# Mutations in a minibinder against a FecR domain protein

The binder covered a surface of β-strands and connecting loops near the C-terminal end of the target sequence, which came from a FecR domain-containing protein of Pseudomonadota. All structures and binding changes described here were computational predictions, not experimental observations.

Target sequence: MKRLFLPLCVGFGLTLSTAPFADDSVIGYIKTSTDETAIIEAGNKSKAGLGSAVHVGDIIKTDANGSAGLTLKDNTVLSIGPNTELKIEAYQFLPEQDRLELNASLLSGTLHYISGVIAKLKPEAVRLNTPTGVIAVRGTRFLVKIAE

Starting binder: EISPNSLAIIKFPGSKKTLYIILIDEDGNAYYVEVPPPEKDKVLELKPDDPILIKINNSPDEMLKKFLNQ

Computed backbone of the complex, before any changes:
């Protein structure tokens, strides 16, 4: 009787060591926040803390004692003061494909905007919606306060 | 049609609230503007020499503190 050993399956020992894919849906991170700052994502409210990820469609909300700052992947800085509701409506930062967009809504409160790479490359791609109107920014930074 | 030296362009799709805005250009010059709701939709282009802009000659950081802490 001949013994037939099957050849060993060499080269299948690394199915686990591959790094997970990066989460490309993240558009930025909270860099500063107070305890009265929340992120609302798909209807789920959570506390915004240092390093919290931000996605398109997220609402950043503060109460009367709140403030927060977030930095987007193109280095745009958005800082909000008390009684503020800021929603990220659209964001694209793929300059090699000419896909540049930052569309945000300031529904109430205050915003300090510092321009990033999107505004430098394609200023018309940056829009801030407010109850009063849509602001297309051309400078390096601005502050907006919505009357109560 | 937009001027290359514009600081901001505001389109008014109908609104009831005043905006209070500080604009800061590439040279660090700061300008204050109040934008009341218009009666009709229009486009407002803000240029550095527009008379609606009030140039801030004092410390912009002090103005920023007051603006944000209200």
């Amino acid at each position: 009787m001949k013994r037939l050993f099957l050849p060993l399956c060499v080269g299948f020992g690394l199915t686990l060591s591959t790094a997970p894919f990066a989460d490309d849906s993240v558009i930025g991170y909270i860099k500063t926040s107070t305890d009265e700052t929340a992120i609302i994502e798909a209807g789920n409210k959570s506390k915004a803390g240092l390093g919290s990820a931000v996605h398109v469609g997220d609402i950043i909300k503060t109460d009367a004692n709140g403030s927060a700052g977030l930095t987007l992947k193109d280095n745009t800085v958005l800082s909000i003061g008390p009684n503020t509701e800021l929603k990220i409506e659209a964001y694209q930062f793929l300059p090699e494909q000419d896909r540049l967009e930052l569309n945000a809504s300031l529904l109430s409160g205050t915003l300090h905007y510092i321009s990033g790479v999107i505004a430098k490359l394609k200023p018309e791609a940056v829009r801030l919606n407010t109850p009063t109107g849509v602001i297309a920014v051309r400078g390096t930074r601005f502050l907006v306060k919505i009357a109560e | 049609e937009i001027s290359p030296n514009s600081l901001a362009i505001i389109k008014f799709p109908g609104s009831k609230k005043t905006l209070y805005i500080i604009l800061i250009d590439e040279d660090g010059n700061a300008y204050y503007v109040e934008v009341p709701p218009p009666e009709k939709d229009k486009v407002l282009e803000l240029k550095p020499d527009d008379p609606i802009l009030i140039k801030i000659n004092n410390s912009p950081d002090e103005m920023l503190k007051k603006f944000l802490n209200q």

Two strands of the 70-residue binder paired with target strands, while a helix lay across target Leu143. Each variant was made from, and compared with, the best design so far, termed the reference. Residues belong to the binder unless assigned to the target.

## Proline 13 to alanine

Pro13, in the loop after the first strand, rested against target Gly133. The predicted verdict on alanine was greatly improved binding, and this variant became the reference. Ala13 formed a backbone hydrogen bond with target Thr132, probably because alanine has the amide hydrogen that proline lacks. Ile2 and Ser3 also gained hydrogen bonds to target Arg138.

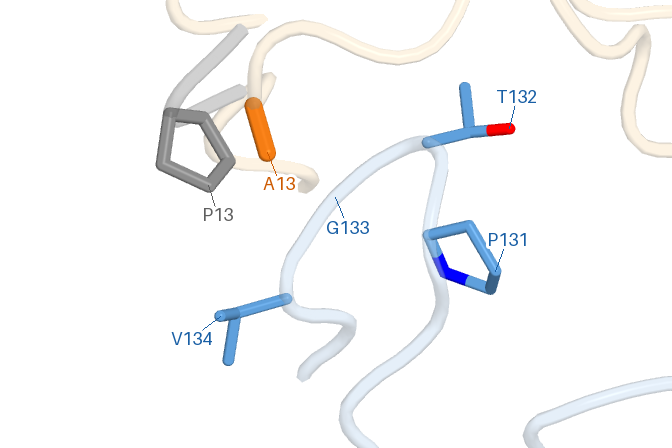
Proline 13 to alanine near target Thr132 and Gly133, with the old side chain gray, the new one orange and target residues blue. Only one of the repeated predictions is pictured each time, with dashes for its possible hydrogen bonds; some don't hold up in repeat predictions, and the text doesn't count them.

## Glutamate 1 to glutamine and proline 38 to arginine

Neither loop residue had a steady target contact. Against the reference, the variant was predicted to bind better, and both mutations were kept. Their replacements made no lasting contact either. Lys17 gained a hydrogen bond to target Ala147, but the contacts offered no clear explanation.

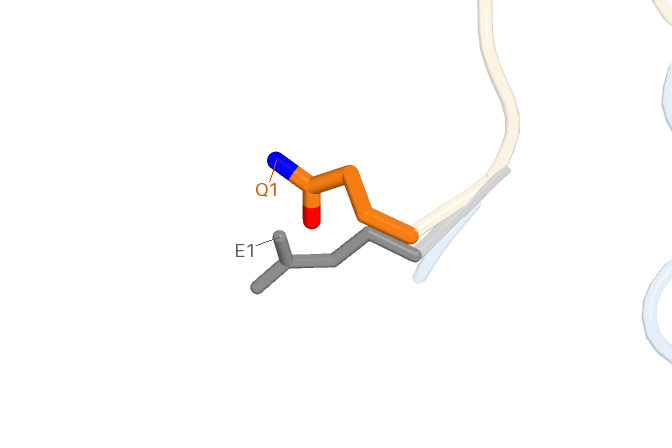
Glutamate 1 to glutamine, with no target residue near enough to draw.

## Lysine 17 to histidine and aspartate 25 to tyrosine

Loop residue Lys17 contacted target Thr132, Ile146 and Ala147, while Asp25 in the second strand hydrogen-bonded to target Thr140. Predicted binding was on par with that of the reference, which was retained. His17 added target Pro131 to its partners, and Tyr25 exchanged target Thr140 for Arg138 and Gly139, perhaps an even trade.

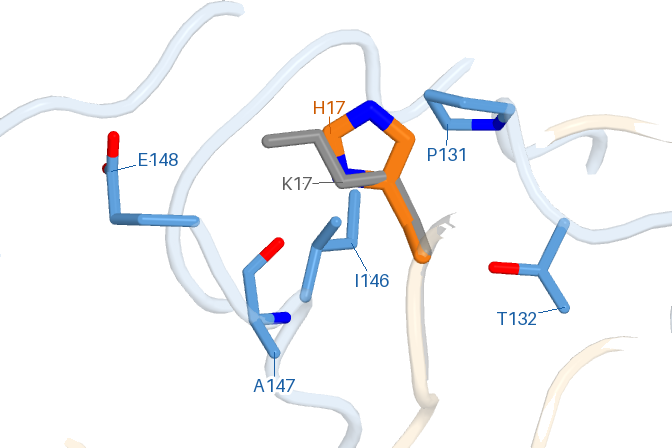
Lysine 17 to histidine near target Pro131, Thr132, Ile146 and Ala147.

## Isoleucine 9 to arginine, leucine 64 to isoleucine and phenylalanine 67 to leucine

Ile9 in the first strand paired with target Ala136. In the helix, Leu64 touched target Leu143, and Phe67 spanned target Leu143 to Lys145. The computed verdict was improved binding, and all three mutations were carried forward. Arg9 kept the pairing, Ile64 added target His112, and Leu67 held only target Leu143. Leu68 gained target Gly81 and Thr110, suggesting a better-seated helix, although no single mutation could be credited.

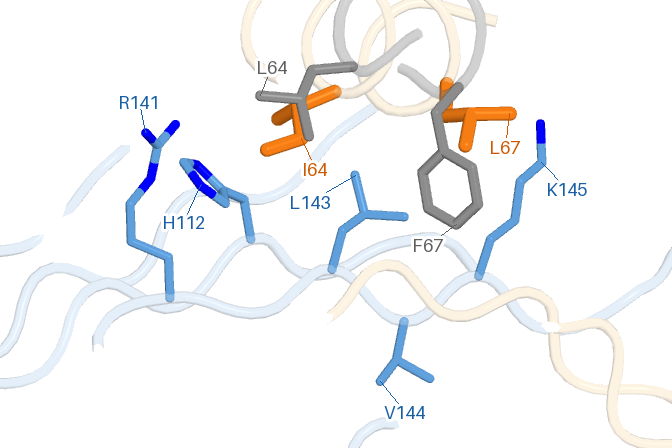
Phenylalanine 67 to leucine and leucine 64 to isoleucine near target His112 and Leu143.

## Alanine 13 to proline, isoleucine 21 to leucine and isoleucine 64 to leucine

Ala13 bonded to target Thr132, Ile21 in the second strand touched target Val144, and Ile64 met target His112 and Leu143. Relative to the reference, predicted binding was far worse, and the variant was discarded. Both leucines preserved their predecessors' contacts, whereas Pro13 lost the backbone hydrogen bond, the likeliest cause given the first variant.

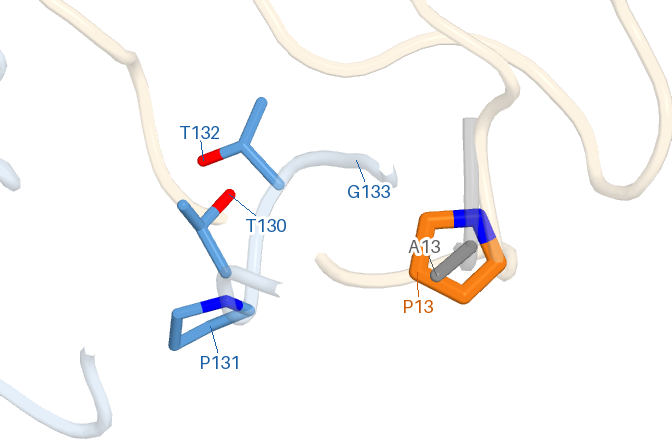
Alanine 13 to proline near target Thr132 and Gly133.

## Isoleucine 2 to proline, arginine 9 to lysine and serine 15 to valine

Ile2 in the N-terminal loop lay along target Ala136 to Arg138, Arg9 paired with target Ala136, and loop residue Ser15 touched target Pro131. Modelled binding was far worse than that of the reference, which stood. The variant could not be placed reliably. Proline may have disturbed the N-terminal contacts, but its effect was not isolated.

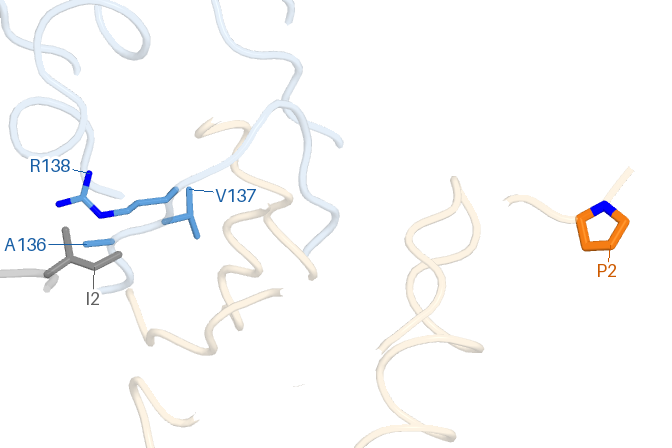
Isoleucine 2 to proline, overlaid on the reference pose beside target Ala136 to Arg138.

## Leucine 23 to aspartate

Leu23 in the second strand only grazed target Val137, Arg141 and Phe142. The predicted verdict was reduced binding, so leucine stayed. Asp23 brushed the same residues and target Gly139. A carboxylate probably paid a penalty for shedding water beside these largely nonpolar neighbours.

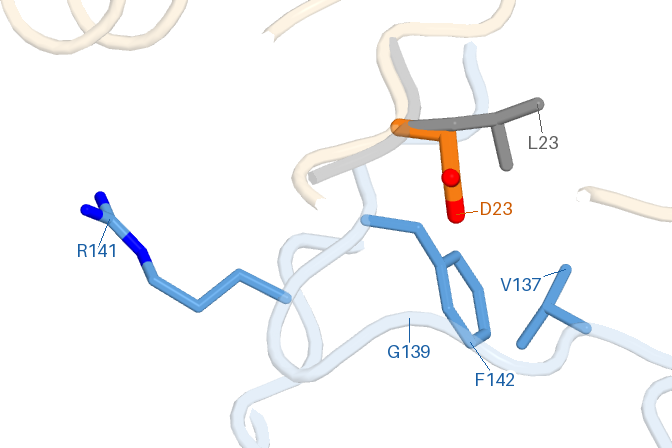
Leucine 23 to aspartate near target Val137, Arg141 and Phe142.

## Lysine 11 to glutamate, tyrosine 20 to glutamate and isoleucine 24 to valine

These strand residues paired, respectively, with target Val134, target Lys145, and target Thr140 and Arg141. The variant was computed to be roughly equivalent to the reference and was not adopted. Glu20 lost tyrosine's packing against target Lys145 and Ala147, but the backbone bonds survived at all three positions, which may explain the tolerance.

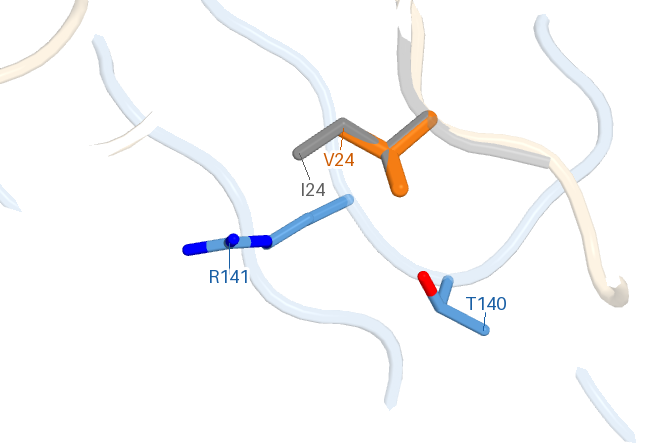
Isoleucine 24 to valine near target Thr140 and Arg141.

## Arginine 9 to glutamine and leucine 67 to alanine

Arg9 paired with target Ala136, and Leu67 leaned on target Leu143. Expected binding was level with that of the reference, which remained in place. Both contacts persisted, suggesting that neither arginine's charge nor leucine's bulk was essential.

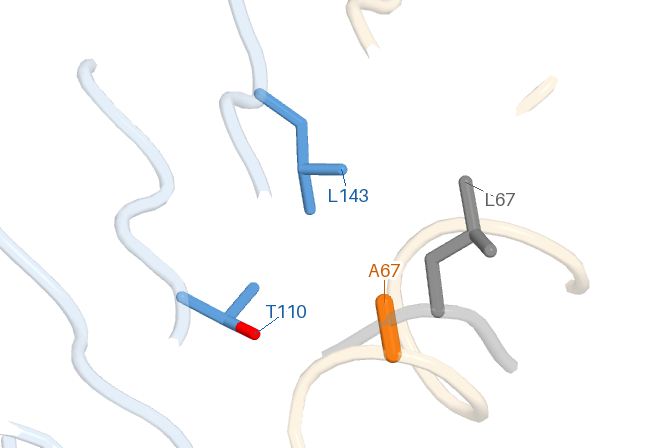
Leucine 67 to alanine near target Thr110 and Leu143.

## Tyrosine 20 to phenylalanine

Tyr20 lay against target Lys145 and Ala147. The modelled verdict was essentially unchanged binding, and tyrosine was retained. Phe20 made the same contacts, so the hydroxyl apparently contributed little.

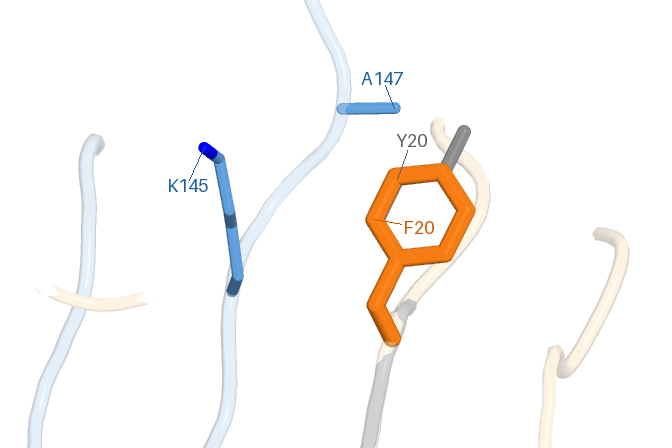
Tyrosine 20 to phenylalanine near target Lys145 and Ala147.

## Isoleucine 2 to threonine, arginine 9 to phenylalanine and isoleucine 10 to tryptophan

Ile2 covered target Ala136 to Arg138, Arg9 paired with target Ala136, and its strand neighbour Ile10 touched target Ile135. Against the reference, the prediction was far worse, and the mutations were dropped. Phe9 and Trp10 kept their partners, while Thr2 hydrogen-bonded to target Arg138 but lost the nonpolar packing. That loss, or the added aromatic bulk, could have been responsible.

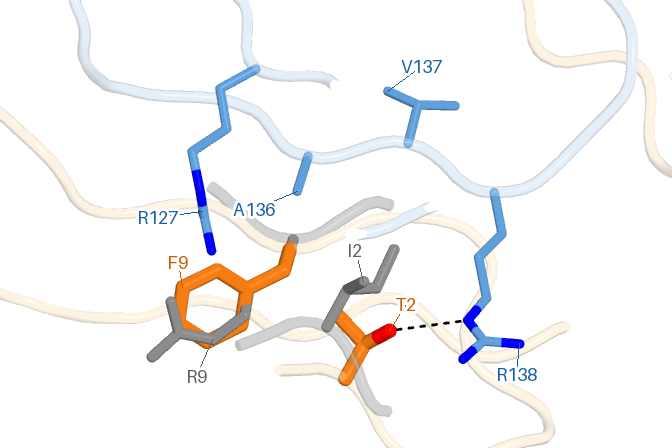
Isoleucine 2 to threonine and arginine 9 to phenylalanine near target Arg127 and Ala136 to Arg138.

## Isoleucine 24 to threonine, leucine 68 to threonine and asparagine 69 to arginine

Ile24 paired with target Thr140 and Arg141. In the helix, Leu68 nestled among target Ser79, Ile80, Gly81, Thr110 and His112, and Asn69 skimmed target Pro82. Predicted binding fell far below that of the reference, and the variant was set aside. No dependable pose emerged, so lost hydrophobic packing from the two threonine mutations was only a possible cause.

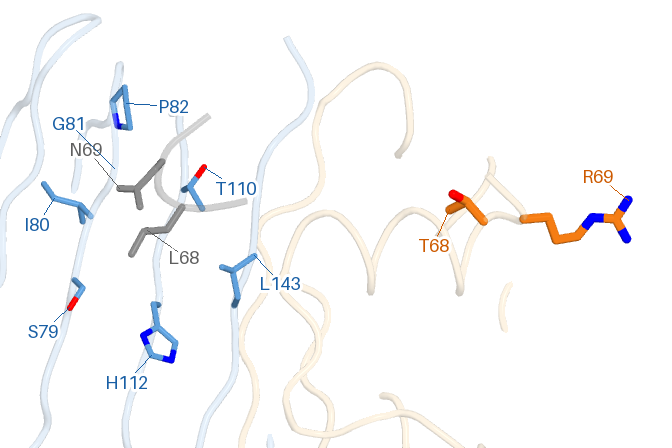
Leucine 68 to threonine and asparagine 69 to arginine, overlaid on the reference pose near target Ser79 to Pro82, Thr110 and His112.

## Alanine 8 to aspartate, arginine 9 to tryptophan and isoleucine 24 to threonine

Ala8 in the first strand touched target Val137, Arg9 paired with target Ala136, and Ile24 with target Thr140 and Arg141. The computed verdict was greatly reduced binding, and nothing was kept. Asp8 had no stable contact, Trp9 lost its pairing and leaned on target Arg138, and Thr24 bonded differently to target Thr140. Ile2 also lost its contacts. A charge facing valine may have loosened this edge, though the other mutations could have contributed.

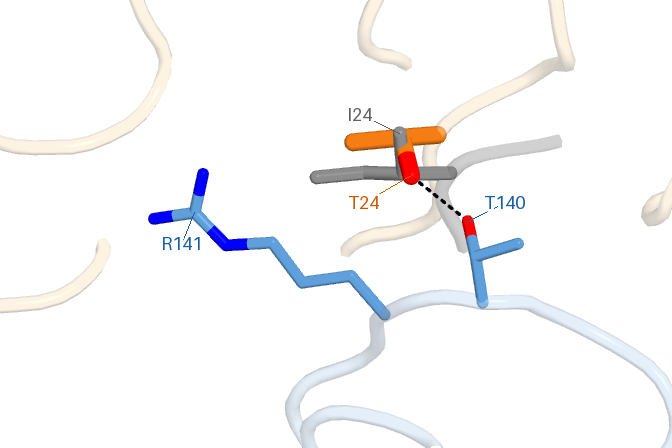
Isoleucine 24 to threonine near target Thr140 and Arg141.

## Isoleucine 2 to phenylalanine and alanine 8 to lysine

Ile2 and Ala8 both touched target Val137. Compared with the reference, the variant was predicted to bind far worse and was rejected. Its placement was uncertain, but the two larger side chains may have crowded this shared site.

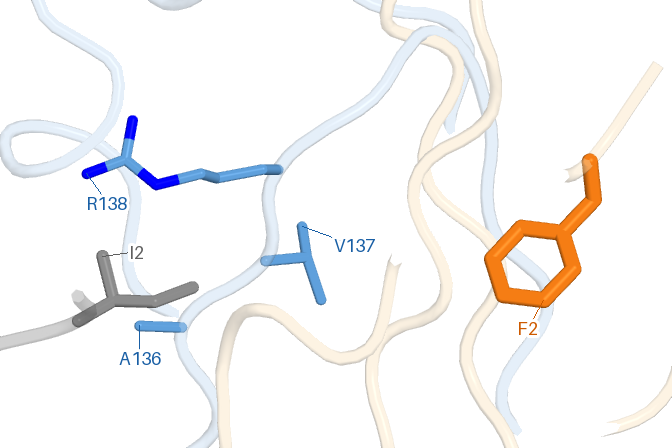
Isoleucine 2 to phenylalanine, overlaid on the reference pose beside target Ala136 to Arg138.

## Serine 15 to lysine

Ser15 sat against target Pro131. Modelled binding after the mutation was comparable to that of the reference, so serine stayed. Lys15 kept the contact, perhaps because the loop left room for a longer side chain.

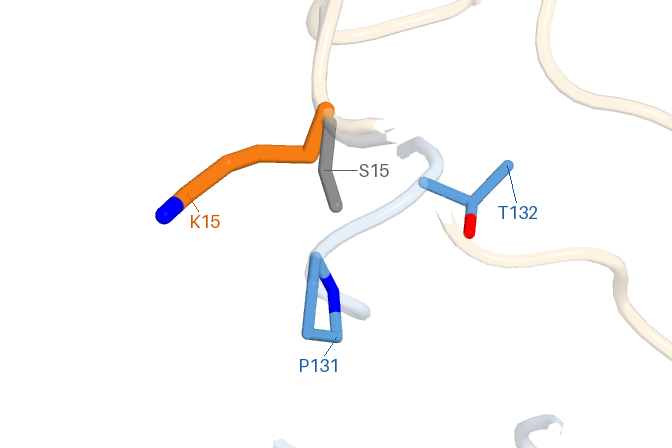
Serine 15 to lysine near target Pro131 and Thr132.

## Serine 3 to proline and leucine 68 to methionine

The backbone of loop residue Ser3 bonded to target Arg138, and Leu68 occupied the patch around target Ile80 and His112. The predicted verdict was little change in binding, and the reference was retained. Pro3 kept the bond, and Met68 exchanged target Gly81 for Leu143, apparently serving as a similar hydrophobic filler.

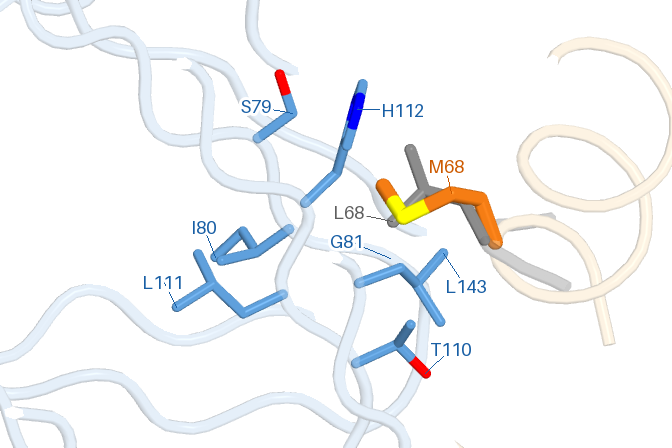
Leucine 68 to methionine near target Ile80, Thr110, His112 and Leu143.

## Lysine 11 to arginine

Lys11 paired with target Val134. Against the reference, predicted binding was about equivalent, and lysine was kept. Arg11 made the same backbone bond, which probably depended little on the side chain.

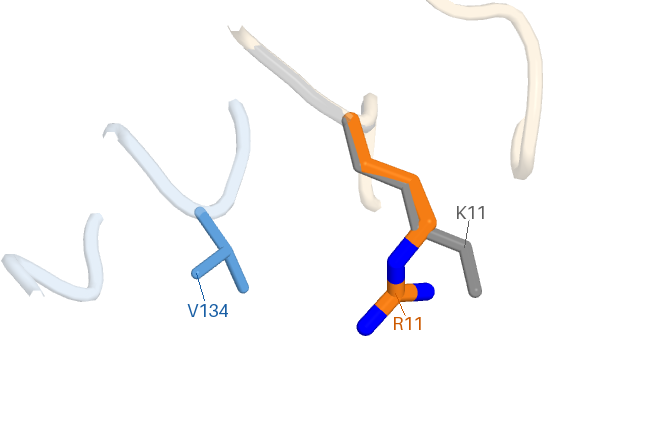
Lysine 11 to arginine near target Val134.

## The final design and the target's preferences

The best design was the fourth variant, predicted to bind far better than the start. It combined proline 13 to alanine, glutamate 1 to glutamine, proline 38 to arginine, isoleucine 9 to arginine, leucine 64 to isoleucine and phenylalanine 67 to leucine.

Final binder: QISPNSLARIKFAGSKKTLYIILIDEDGNAYYVEVPPREKDKVLELKPDDPILIKINNSPDEMIKKLLNQ

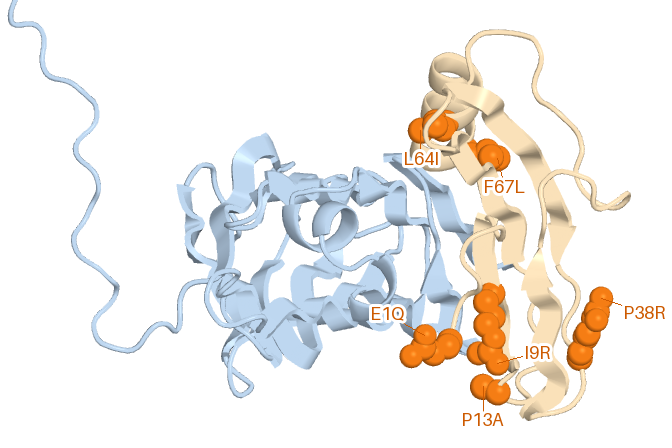
The final complex, with the target pale blue, the binder pale orange and side chains that differ from the start as orange spheres.

The predictions favored an interface built on backbone pairing, with binder positions 7, 9 and 11 along target Arg138, Ala136 and Val134, and positions 18, 20, 22 and 24 along target Ala147 to Thr140. The clearest preference was for alanine over proline at position 13, which extended the pairing to target Thr132. Positions 11, 15, 20 and 67 tolerated quite different side chains.

Around these strands, the predictions favored nonpolar residues: isoleucine at position 2 and a small alanine at 8 against target Val137, leucine at 23, isoleucine or valine at 24, and leucine or methionine at 68, with Ile64 over target Leu143. They argued directly against proline at 13 and aspartate at 23. They also cautioned against replacing Ile2, charge at 8, large aromatics at 9 and threonine at 24 or 68, although those changes were examined only in combination with others.